# Antibody design against a winged helix-turn-helix protein from Halorubraceae

Target (possibly one domain of the full protein): MGYDKKPADDDIVEFLKSIDYAARPAEIADATGYSQNYVTGRCRVMWENDQIQREQGRYIVGHDIPGLDSPVVLPEDRKSLVEIVKSVAPSRVSEVRSKSADDIRSFIRDELATDTYPLGNRKVSYATG

Starting antibody Fv: VH: QVQLVQSGAEVKKPGASVKVSCKASGYTKTIKAMHWVRQAPGQGLEWMGETVLPDPFSTYNEKFKGKATMTRDTSTSTAYMELSSLRSEDTAVYYCTILPSMLIDSSYWGQGTLVTVSS VL: DIVMTQTPLSLSVTPGQPASISCRSSQSLLSPLGYHALEWYLQKPGQSPKLLIYKGSNRASGVPDRFSGSGSGTGFTLKISRVEAEDVGVYYCFQKLQPPYTFGGGTKLEIK

Predicted complex (target, then binder):
């Protein structure tokens, strides 16, 4: 039997896609405007039905990054983040060499995880998909 | 602009019920939850609970479980609070309110509904 | 339940002078997100409450900059740098860290 999706689930996923870290239900509730108890329950239901991931009471979704085959959860370590930039936008690796892991995650989310990355054959094909 | 308009004042006898309505207008798409607050005559504010607007889910202050039932009708953007088995100590002004969040940097309050319980 | 204690119960202030209202919580209001789940409200005579401060120190939209909130952990302060006649009313602190959400007992501000 499929999971019984509620309108709040889409708002929760939208918020989780806008961040690159695992969030507690309290933050999700503040960001979405829903009751904290309600969000706690919805997150548990979504996690039990494989709609979102959970780590120590925190929830996260994979990000859709043009040029990759499937959504990914952005890693914590800088080396892995640089490898994502190399894979998706090799010409822009020099822009992240001096950035912290947090700054590289923001760069990936804000500049590479869009429908309109302007260059790169693989990225252009993915963005039109 | 968000506005919350509550139903008018009520005078009830002990043992009766009352249903207070709170209609939201303005930026209603961003309104996800409605809170209820009471204020007895000459006294402070007391949080009673909250209801989610797009889904039937409410969280109650334990003090008011069994006394209050909070519901909503999404088609009319209206929240309701029903008080049962009224007693004189239930005499108060009842407010509906939308509280701040990351989406909302202010609060919106109804004008209040005076419920008077007297013989 | 988180108990919110306000002091003083009332104060009388000469117009143009500063005012300070304290609020103490029975446990820390620091959220895991790094902000304090503490709000300040003003209820003017005959009116519904209005938000002044949220998240401990953020001024709500349309609130004059003479109002400021500060504090951390369990101790919080609302300051009015120059009290005006329109500031008369009852001030409430409110915790929104965890249900049941709770108000302080209120502080009545009057003009001398």

The starting Fv sat on the target's stretch from Asp30 to Tyr38. Heavy CDR2 covered target Tyr34, Ser35, Asn37 and Tyr38, heavy CDR3 lay against Asp30, Ala31 and Thr32, and light CDR1 reached Arg24 and Glu27. Three salt bridges bordered the site: heavy Lys32 to target Asp11, heavy Asp55 to target Lys6, and light Lys55 to target Asp30.

All structures and effects on binding here are a prediction model's presumably reasonable estimates, and none was measured. Numbering is sequential along each chain, and antibody residues are marked heavy or light. Each step mutated the parent, the best design up to that point, and was carried forward only if it improved on it.

## The center of the site and its flanking loops

In step 1, heavy Val52Asp + light Pro32Leu was predicted to be deleterious. Heavy Asp52 kept the valine's packing on target Tyr34 and Tyr38 and added hydrogen bonds to Ser35, including its backbone. However, the salt bridges to target Asp11 and Lys6 disappeared, and light Leu32 only grazed target Arg24, where the proline had packed. The new hydrogen bonds may not have repaid these losses.

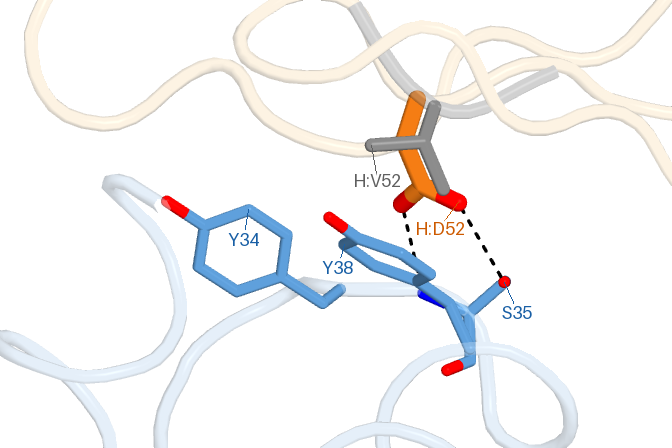
Heavy Val52Asp beside target Tyr34, Ser35 and Tyr38, with the old side chain gray, the new one orange and the target's residues blue. Each close-up shows one of several predicted models, with close polar atoms joined by dashes; the text counts only contacts that most of the models share.

Step 2, heavy Glu50Gln + Met102Ile + Leu103Tyr, was far inferior by the score and gave no reliable pose. In the parent, heavy Glu50 had rested on target Ser35 and heavy Leu103 on Thr32, while heavy Met102 packed on target Asp30 and Ala31 and made a backbone hydrogen bond with Asp30. A branched isoleucine might have fitted that close approach poorly, but the three effects could not be separated.

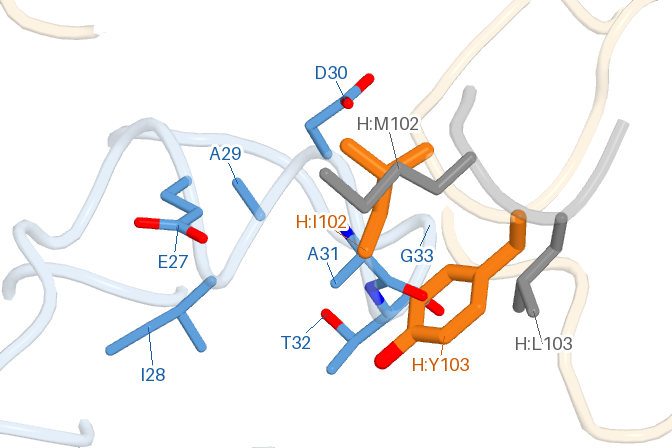
Heavy Leu103Tyr and Met102Ile laid onto the parent's pose, near target Glu27 through Gly33.

Light His36Asn + Leu97Tyr + Pro99Asn, in step 3, was computed to be unfavorable. Light Leu97 and Pro99 had only brushed target Gln36 and Asn37, respectively, and neither light His36 nor any of the replacements made a steady contact. Such marginal contacts do little to explain the result.

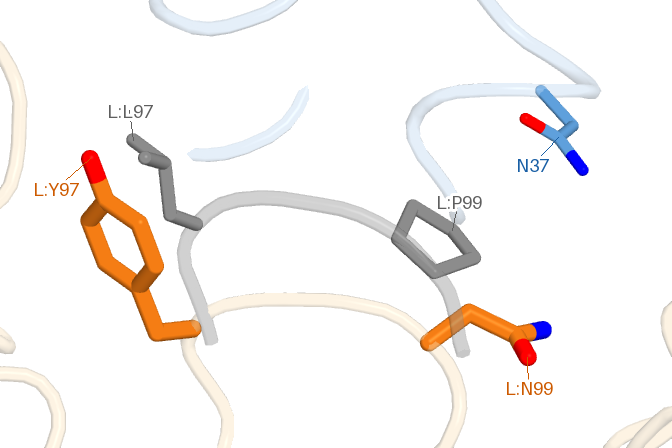
Light Pro99Asn and Leu97Tyr near target Asn37.

## Heavy CDR2 and the surface around target Tyr38

Step 4 combined heavy Asp55Glu + Ser101Arg with light Lys55Asn and was predicted to be strongly deleterious, leaving the pose uncertain. Glutamate preserved the charge with which heavy Asp55 had paired with target Lys6, but asparagine could not reproduce light Lys55's salt bridge to target Asp30. Arginine also added bulk where the small heavy Ser101 had skimmed target Asp30 and Gly33. Either of the latter two changes could have unsettled the complex.

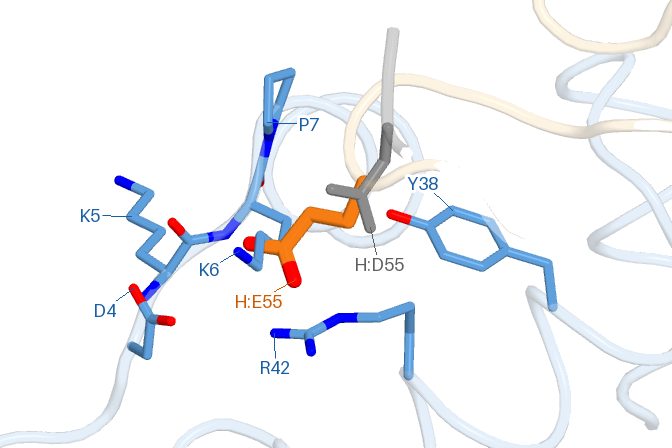
Heavy Asp55Glu laid onto the parent's pose, near target Lys6, Pro7, Tyr38 and Arg42.

Heavy Asp55Ile + Phe57Thr + light Leu97Val was computed to be highly unfavorable in step 5, and the Fv could not be placed reliably. Isoleucine could supply neither heavy Asp55's salt bridge to target Lys6 nor its hydrogen bond to Tyr38. Threonine offered much less surface than the heavy Phe57 ring, which had covered target Asn37 and Tyr38. Weakening two neighboring contacts probably mattered more than trimming the peripheral light Leu97.

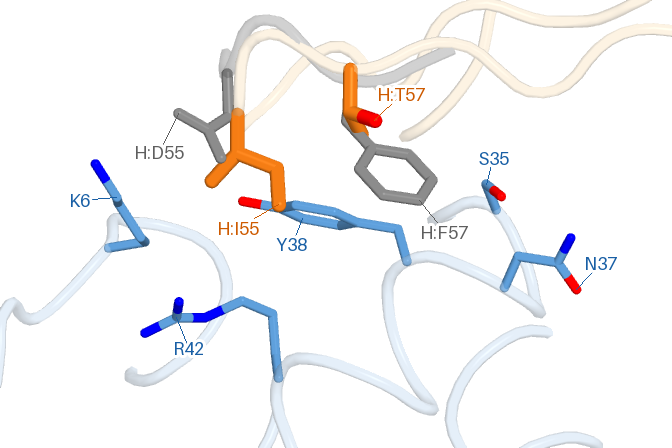
Heavy Asp55Ile and Phe57Thr laid onto the parent's pose, near target Lys6, Asn37 and Tyr38.

In step 6, heavy Val52Asp + light Leu97Tyr was inferior by the score. Heavy Asp52 again hydrogen-bonded to target Ser35, this time giving up the packing on Tyr34, and the salt bridges to target Asp11 and Lys6 were again lost. Light Tyr97 made no more of target Gln36 than the leucine had.

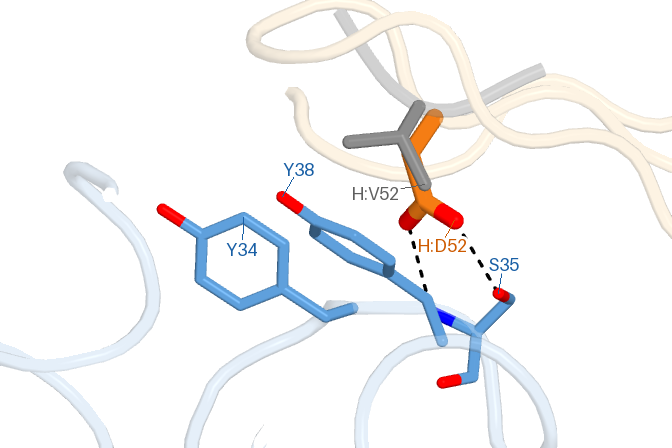
Heavy Val52Asp with target Tyr34, Ser35 and Tyr38.

The mutations of step 7, heavy Glu50Tyr + Thr59Ile + light Leu33Phe, were predicted to be severely deleterious, and no dependable pose emerged. Heavy Glu50 had packed on target Ser35, with heavy Thr59 at the fringe of Ser35 and Asn37, and light Leu33 had packed on target Glu27. Two new aromatic rings may have crowded these places.

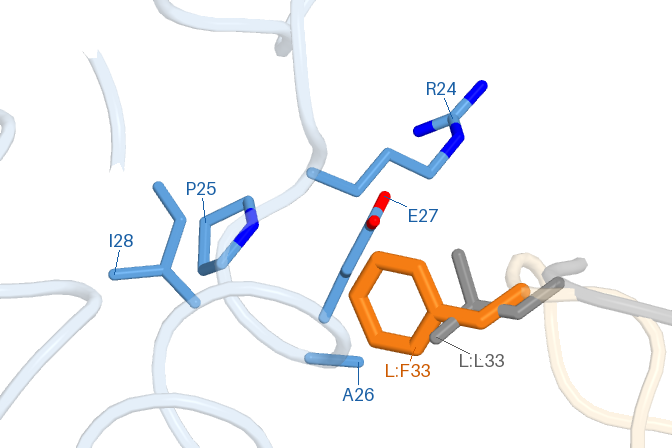
Light Leu33Phe laid onto the parent's pose, near target Arg24, Ala26 and Glu27.

For step 8, heavy Lys32Arg + Val52Asp was computed to be unfavorable. Heavy Arg32 retained the salt bridge to target Asp11 and the packing on Gly33 and Tyr34, and added a hydrogen bond to the backbone of target Thr32. Heavy Asp52 bonded to target Ser35 as before, yet the bridge to target Lys6 broke. That loss accompanied all three Val52Asp variants, suggesting that the aspartate disturbed the loop, perhaps by repelling heavy Asp55.

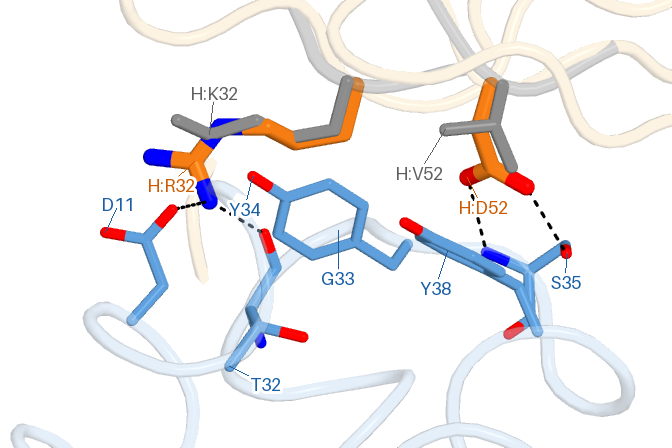
Heavy Lys32Arg and Val52Asp with target Asp11, Thr32, Tyr34, Ser35 and Tyr38.

Step 9, heavy Phe57Met + Ser101Tyr, proved inferior by the score. Heavy Met57 still packed on target Asn37 and Tyr38, and heavy Tyr101 gained packing on target Thr32 and Gly33. But heavy Met102 lost its packing on target Asp30, heavy Leu103 on Thr32, and light Pro32 on Arg24. The tyrosine seemed to displace its neighbors, though losing the phenylalanine ring may also have contributed.

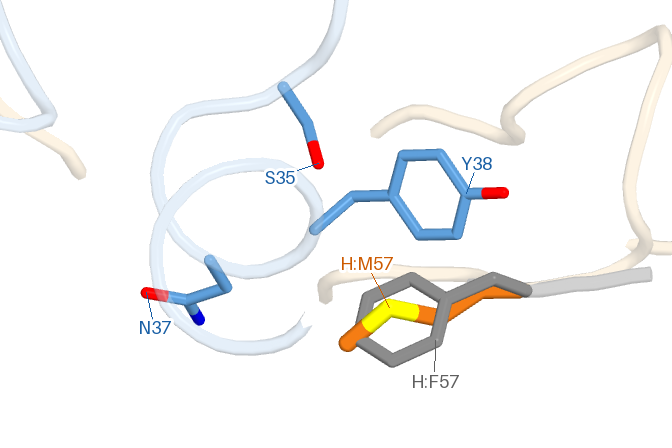
Heavy Phe57Met with target Ser35, Asn37 and Tyr38.

Heavy Phe57Val + light Tyr101Thr was computed to be very unfavorable in step 10, with no trustworthy pose. Valine was probably too short to cover target Asn37 and Tyr38. Light Tyr101 had hardly reached target Gln36, although it could have supported the surrounding loops.

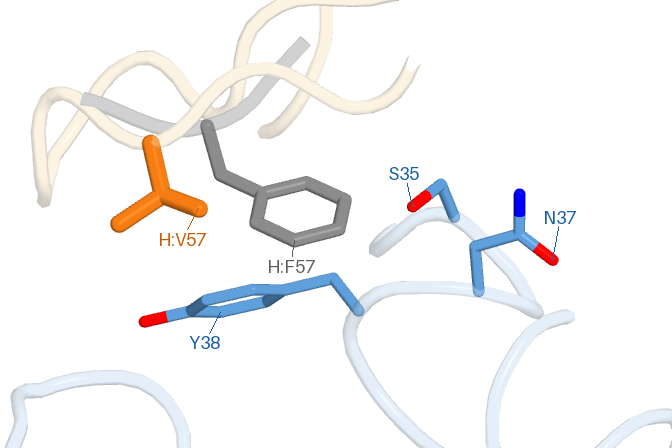
Heavy Phe57Val with target Ser35, Asn37 and Tyr38.

In step 11, heavy Asp55Phe + Phe57Leu + light Leu33Met was far inferior by the score, and the pose was again unresolved. As in step 5, the acid facing target Lys6 and the ring over target Tyr38 were removed together, and larger hydrophobic replacements evidently did not compensate. Any effect of light Met33 near target Glu27 was obscured.

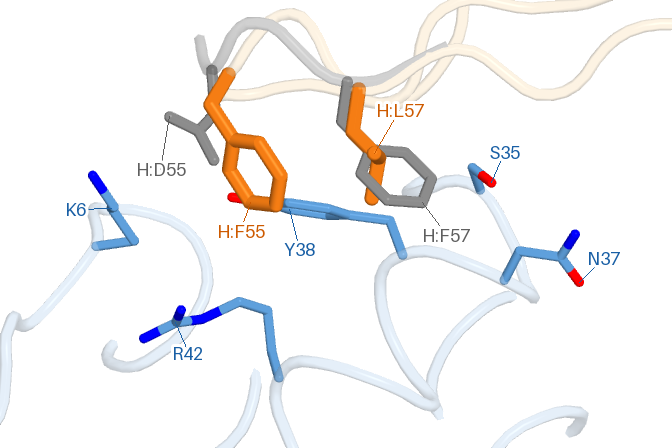
Heavy Asp55Phe and Phe57Leu laid onto the parent's pose, near target Lys6, Asn37 and Tyr38.

## The CDR1 loops, heavy CDR3 and the target's acidic patches

Step 12, heavy Ala33Gly + Leu103Asn + light Tyr35Phe, was predicted to be strongly deleterious and yielded no convincing pose. Heavy Leu103 had packed on target Thr32, whereas heavy Ala33 had only skirted target Gly33 and Ser35, and light Tyr35 target Asp30. Reduced nonpolar surface at heavy 103 or a looser backbone at the glycine could have been responsible.

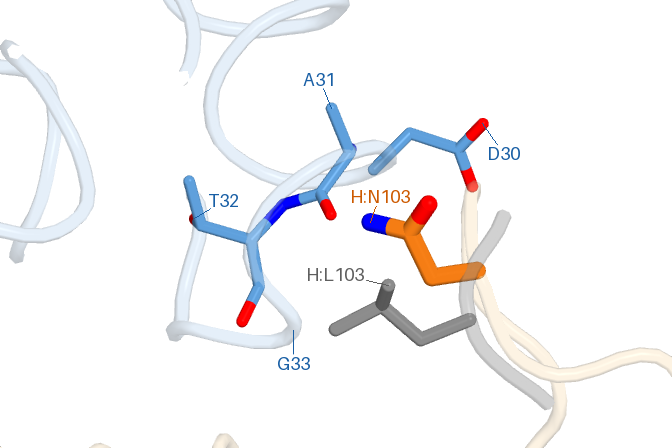
Heavy Leu103Asn laid onto the parent's pose, near target Asp30, Ala31, Thr32 and Gly33.

In step 13, heavy Lys32Arg + light Ser31Thr + Pro32Leu was predicted to be beneficial and became the parent. Heavy Arg32 again held target Asp11 while bonding to the Thr32 backbone. Light Thr31 packed on target Glu27, where the serine had made no steady contact. Light Leu32 extended the proline's contact with target Arg24 to Glu27 and Arg58, and its backbone hydrogen-bonded to Glu27, which a proline, lacking an amide hydrogen, could not do as a donor. Heavy Asp55 lost its packing on target Lys6 but kept the salt bridge.

Both Lys32Arg and Pro32Leu had appeared in inferior variants, each alongside heavy Val52Asp. Their effects may therefore have depended on context, and no single mutation could take the credit here.

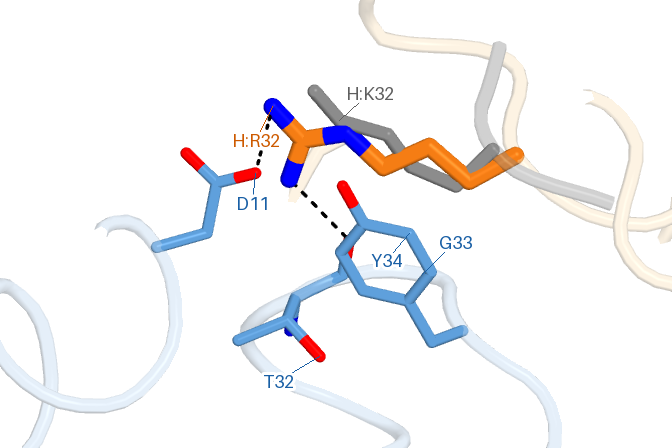
Heavy Lys32Arg with target Asp11, Thr32, Gly33 and Tyr34.

Heavy Arg32Pro + light Leu32Arg + Leu33Ile, in step 14, was computed to be highly unfavorable, with no credible pose. Proline removed the charge facing target Asp11. Light Arg32 put a positive charge where the leucine had met target Arg24 and Arg58, inviting repulsion, and isoleucine reshaped the side chain that had lain on target Tyr21 and Glu27.

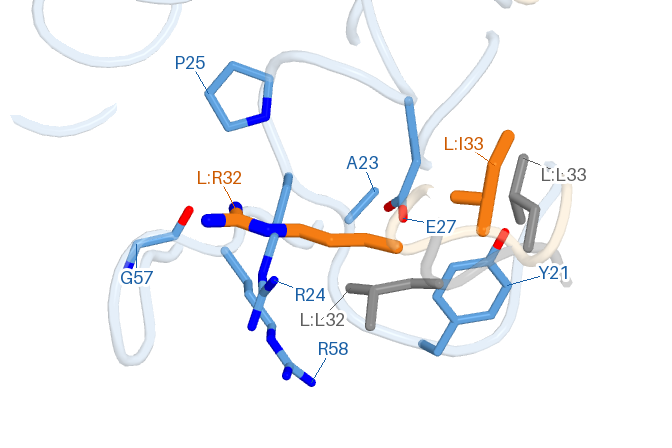
Light Leu32Arg and Leu33Ile laid onto the parent's pose, near target Tyr21, Arg24, Glu27 and Arg58.

Step 15, heavy Asp55Glu + Leu103Tyr, was superior by the score and replaced the parent. The pose shifted, and heavy Tyr103 hydrogen-bonded to target Asp11 and Glu14, where the leucine had simply packed on Thr32. Heavy Glu55 kept the salt bridge to target Lys6 and packed on it, though the hydrogen bond to Tyr38 went. Heavy Met102 gained packing on target Glu14 and Phe15 but lost its backbone bond to Asp30, while heavy Arg32 exchanged its bond to target Thr32 for one to Tyr34.

The tyrosine's hydroxyl and the glutamate's longer reach plausibly suited this new placement. Their presence in steps 2 and 4 suggested that those setbacks arose from the accompanying mutations or the earlier parent.

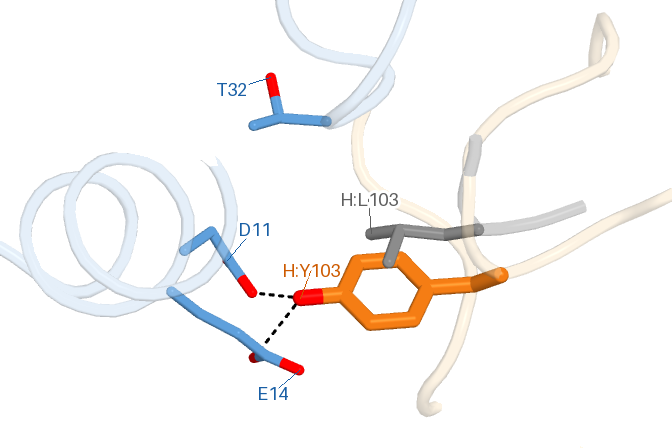
Heavy Leu103Tyr with target Asp11, Glu14 and Thr32, with the old binder laid onto the new pose.

Light Leu33Met + Tyr35Phe was predicted to be deleterious in step 16. Light Leu33 had by then nestled against target Phe15, Ile19, Tyr21 and Glu27, and methionine retained only Phe15 and Glu27. Light Phe35 still packed on target Asp30 but lacked the tyrosine's hydrogen bond to it. These losses apparently outweighed relief of a close like-charge approach between light Glu39 and target Asp30.

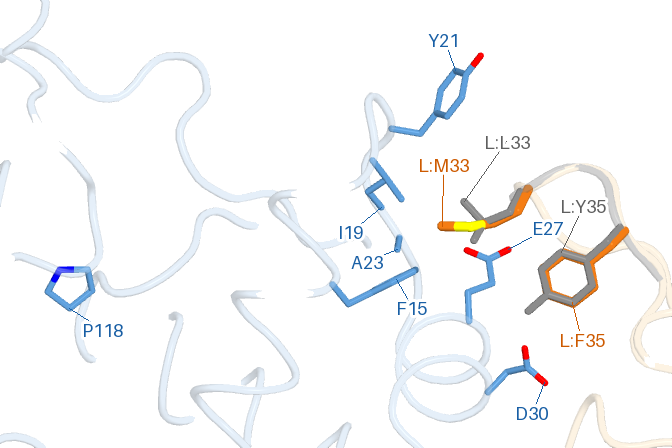
Light Leu33Met and Tyr35Phe with target Phe15, Ile19, Tyr21, Glu27 and Asp30.

## The interface as a whole

The best design came from step 15 and carried heavy Lys32Arg + Asp55Glu + Leu103Tyr with light Ser31Thr + Pro32Leu. It was far superior to the start by the score, with a moderately confident predicted interface.

Final Fv: VH: QVQLVQSGAEVKKPGASVKVSCKASGYTKTIRAMHWVRQAPGQGLEWMGETVLPEPFSTYNEKFKGKATMTRDTSTSTAYMELSSLRSEDTAVYYCTILPSMYIDSSYWGQGTLVTVSS VL: DIVMTQTPLSLSVTPGQPASISCRSSQSLLTLLGYHALEWYLQKPGQSPKLLIYKGSNRASGVPDRFSGSGSGTGFTLKISRVEAEDVGVYYCFQKLQPPYTFGGGTKLEIK

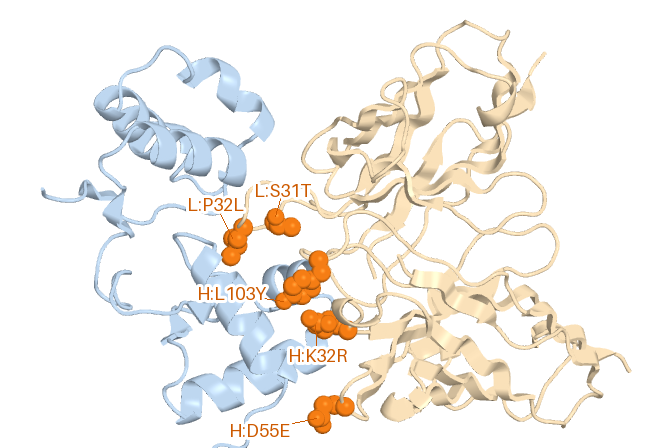
The final complex, with the target pale blue, the binder pale orange and side chains that differ from the start as orange spheres.

The predictions favored a hydrophobic center, with heavy Val52, Pro54 and Phe57 over target Tyr34, Asn37 and Tyr38, bordered by complementary charges. These were arginine at heavy 32 for target Asp11, an acid at heavy 55 for target Lys6, and a lysine for target Asp30, finally light Lys96. Tyrosine hydroxyls at heavy 103 and light 35 served the target's acids, while heavy Met102 and light Leu33 covered the patch around target Phe15. Light Thr31 and Leu32 added packing at target Glu27.

Although every mutation was tested in combination, the predictions argued against aspartate at heavy 52, hydrophobic residues at heavy 55, nonaromatic residues at heavy 57, bulk at heavy 101, replacing light Leu33, and a positive charge facing target Arg24 and Arg58.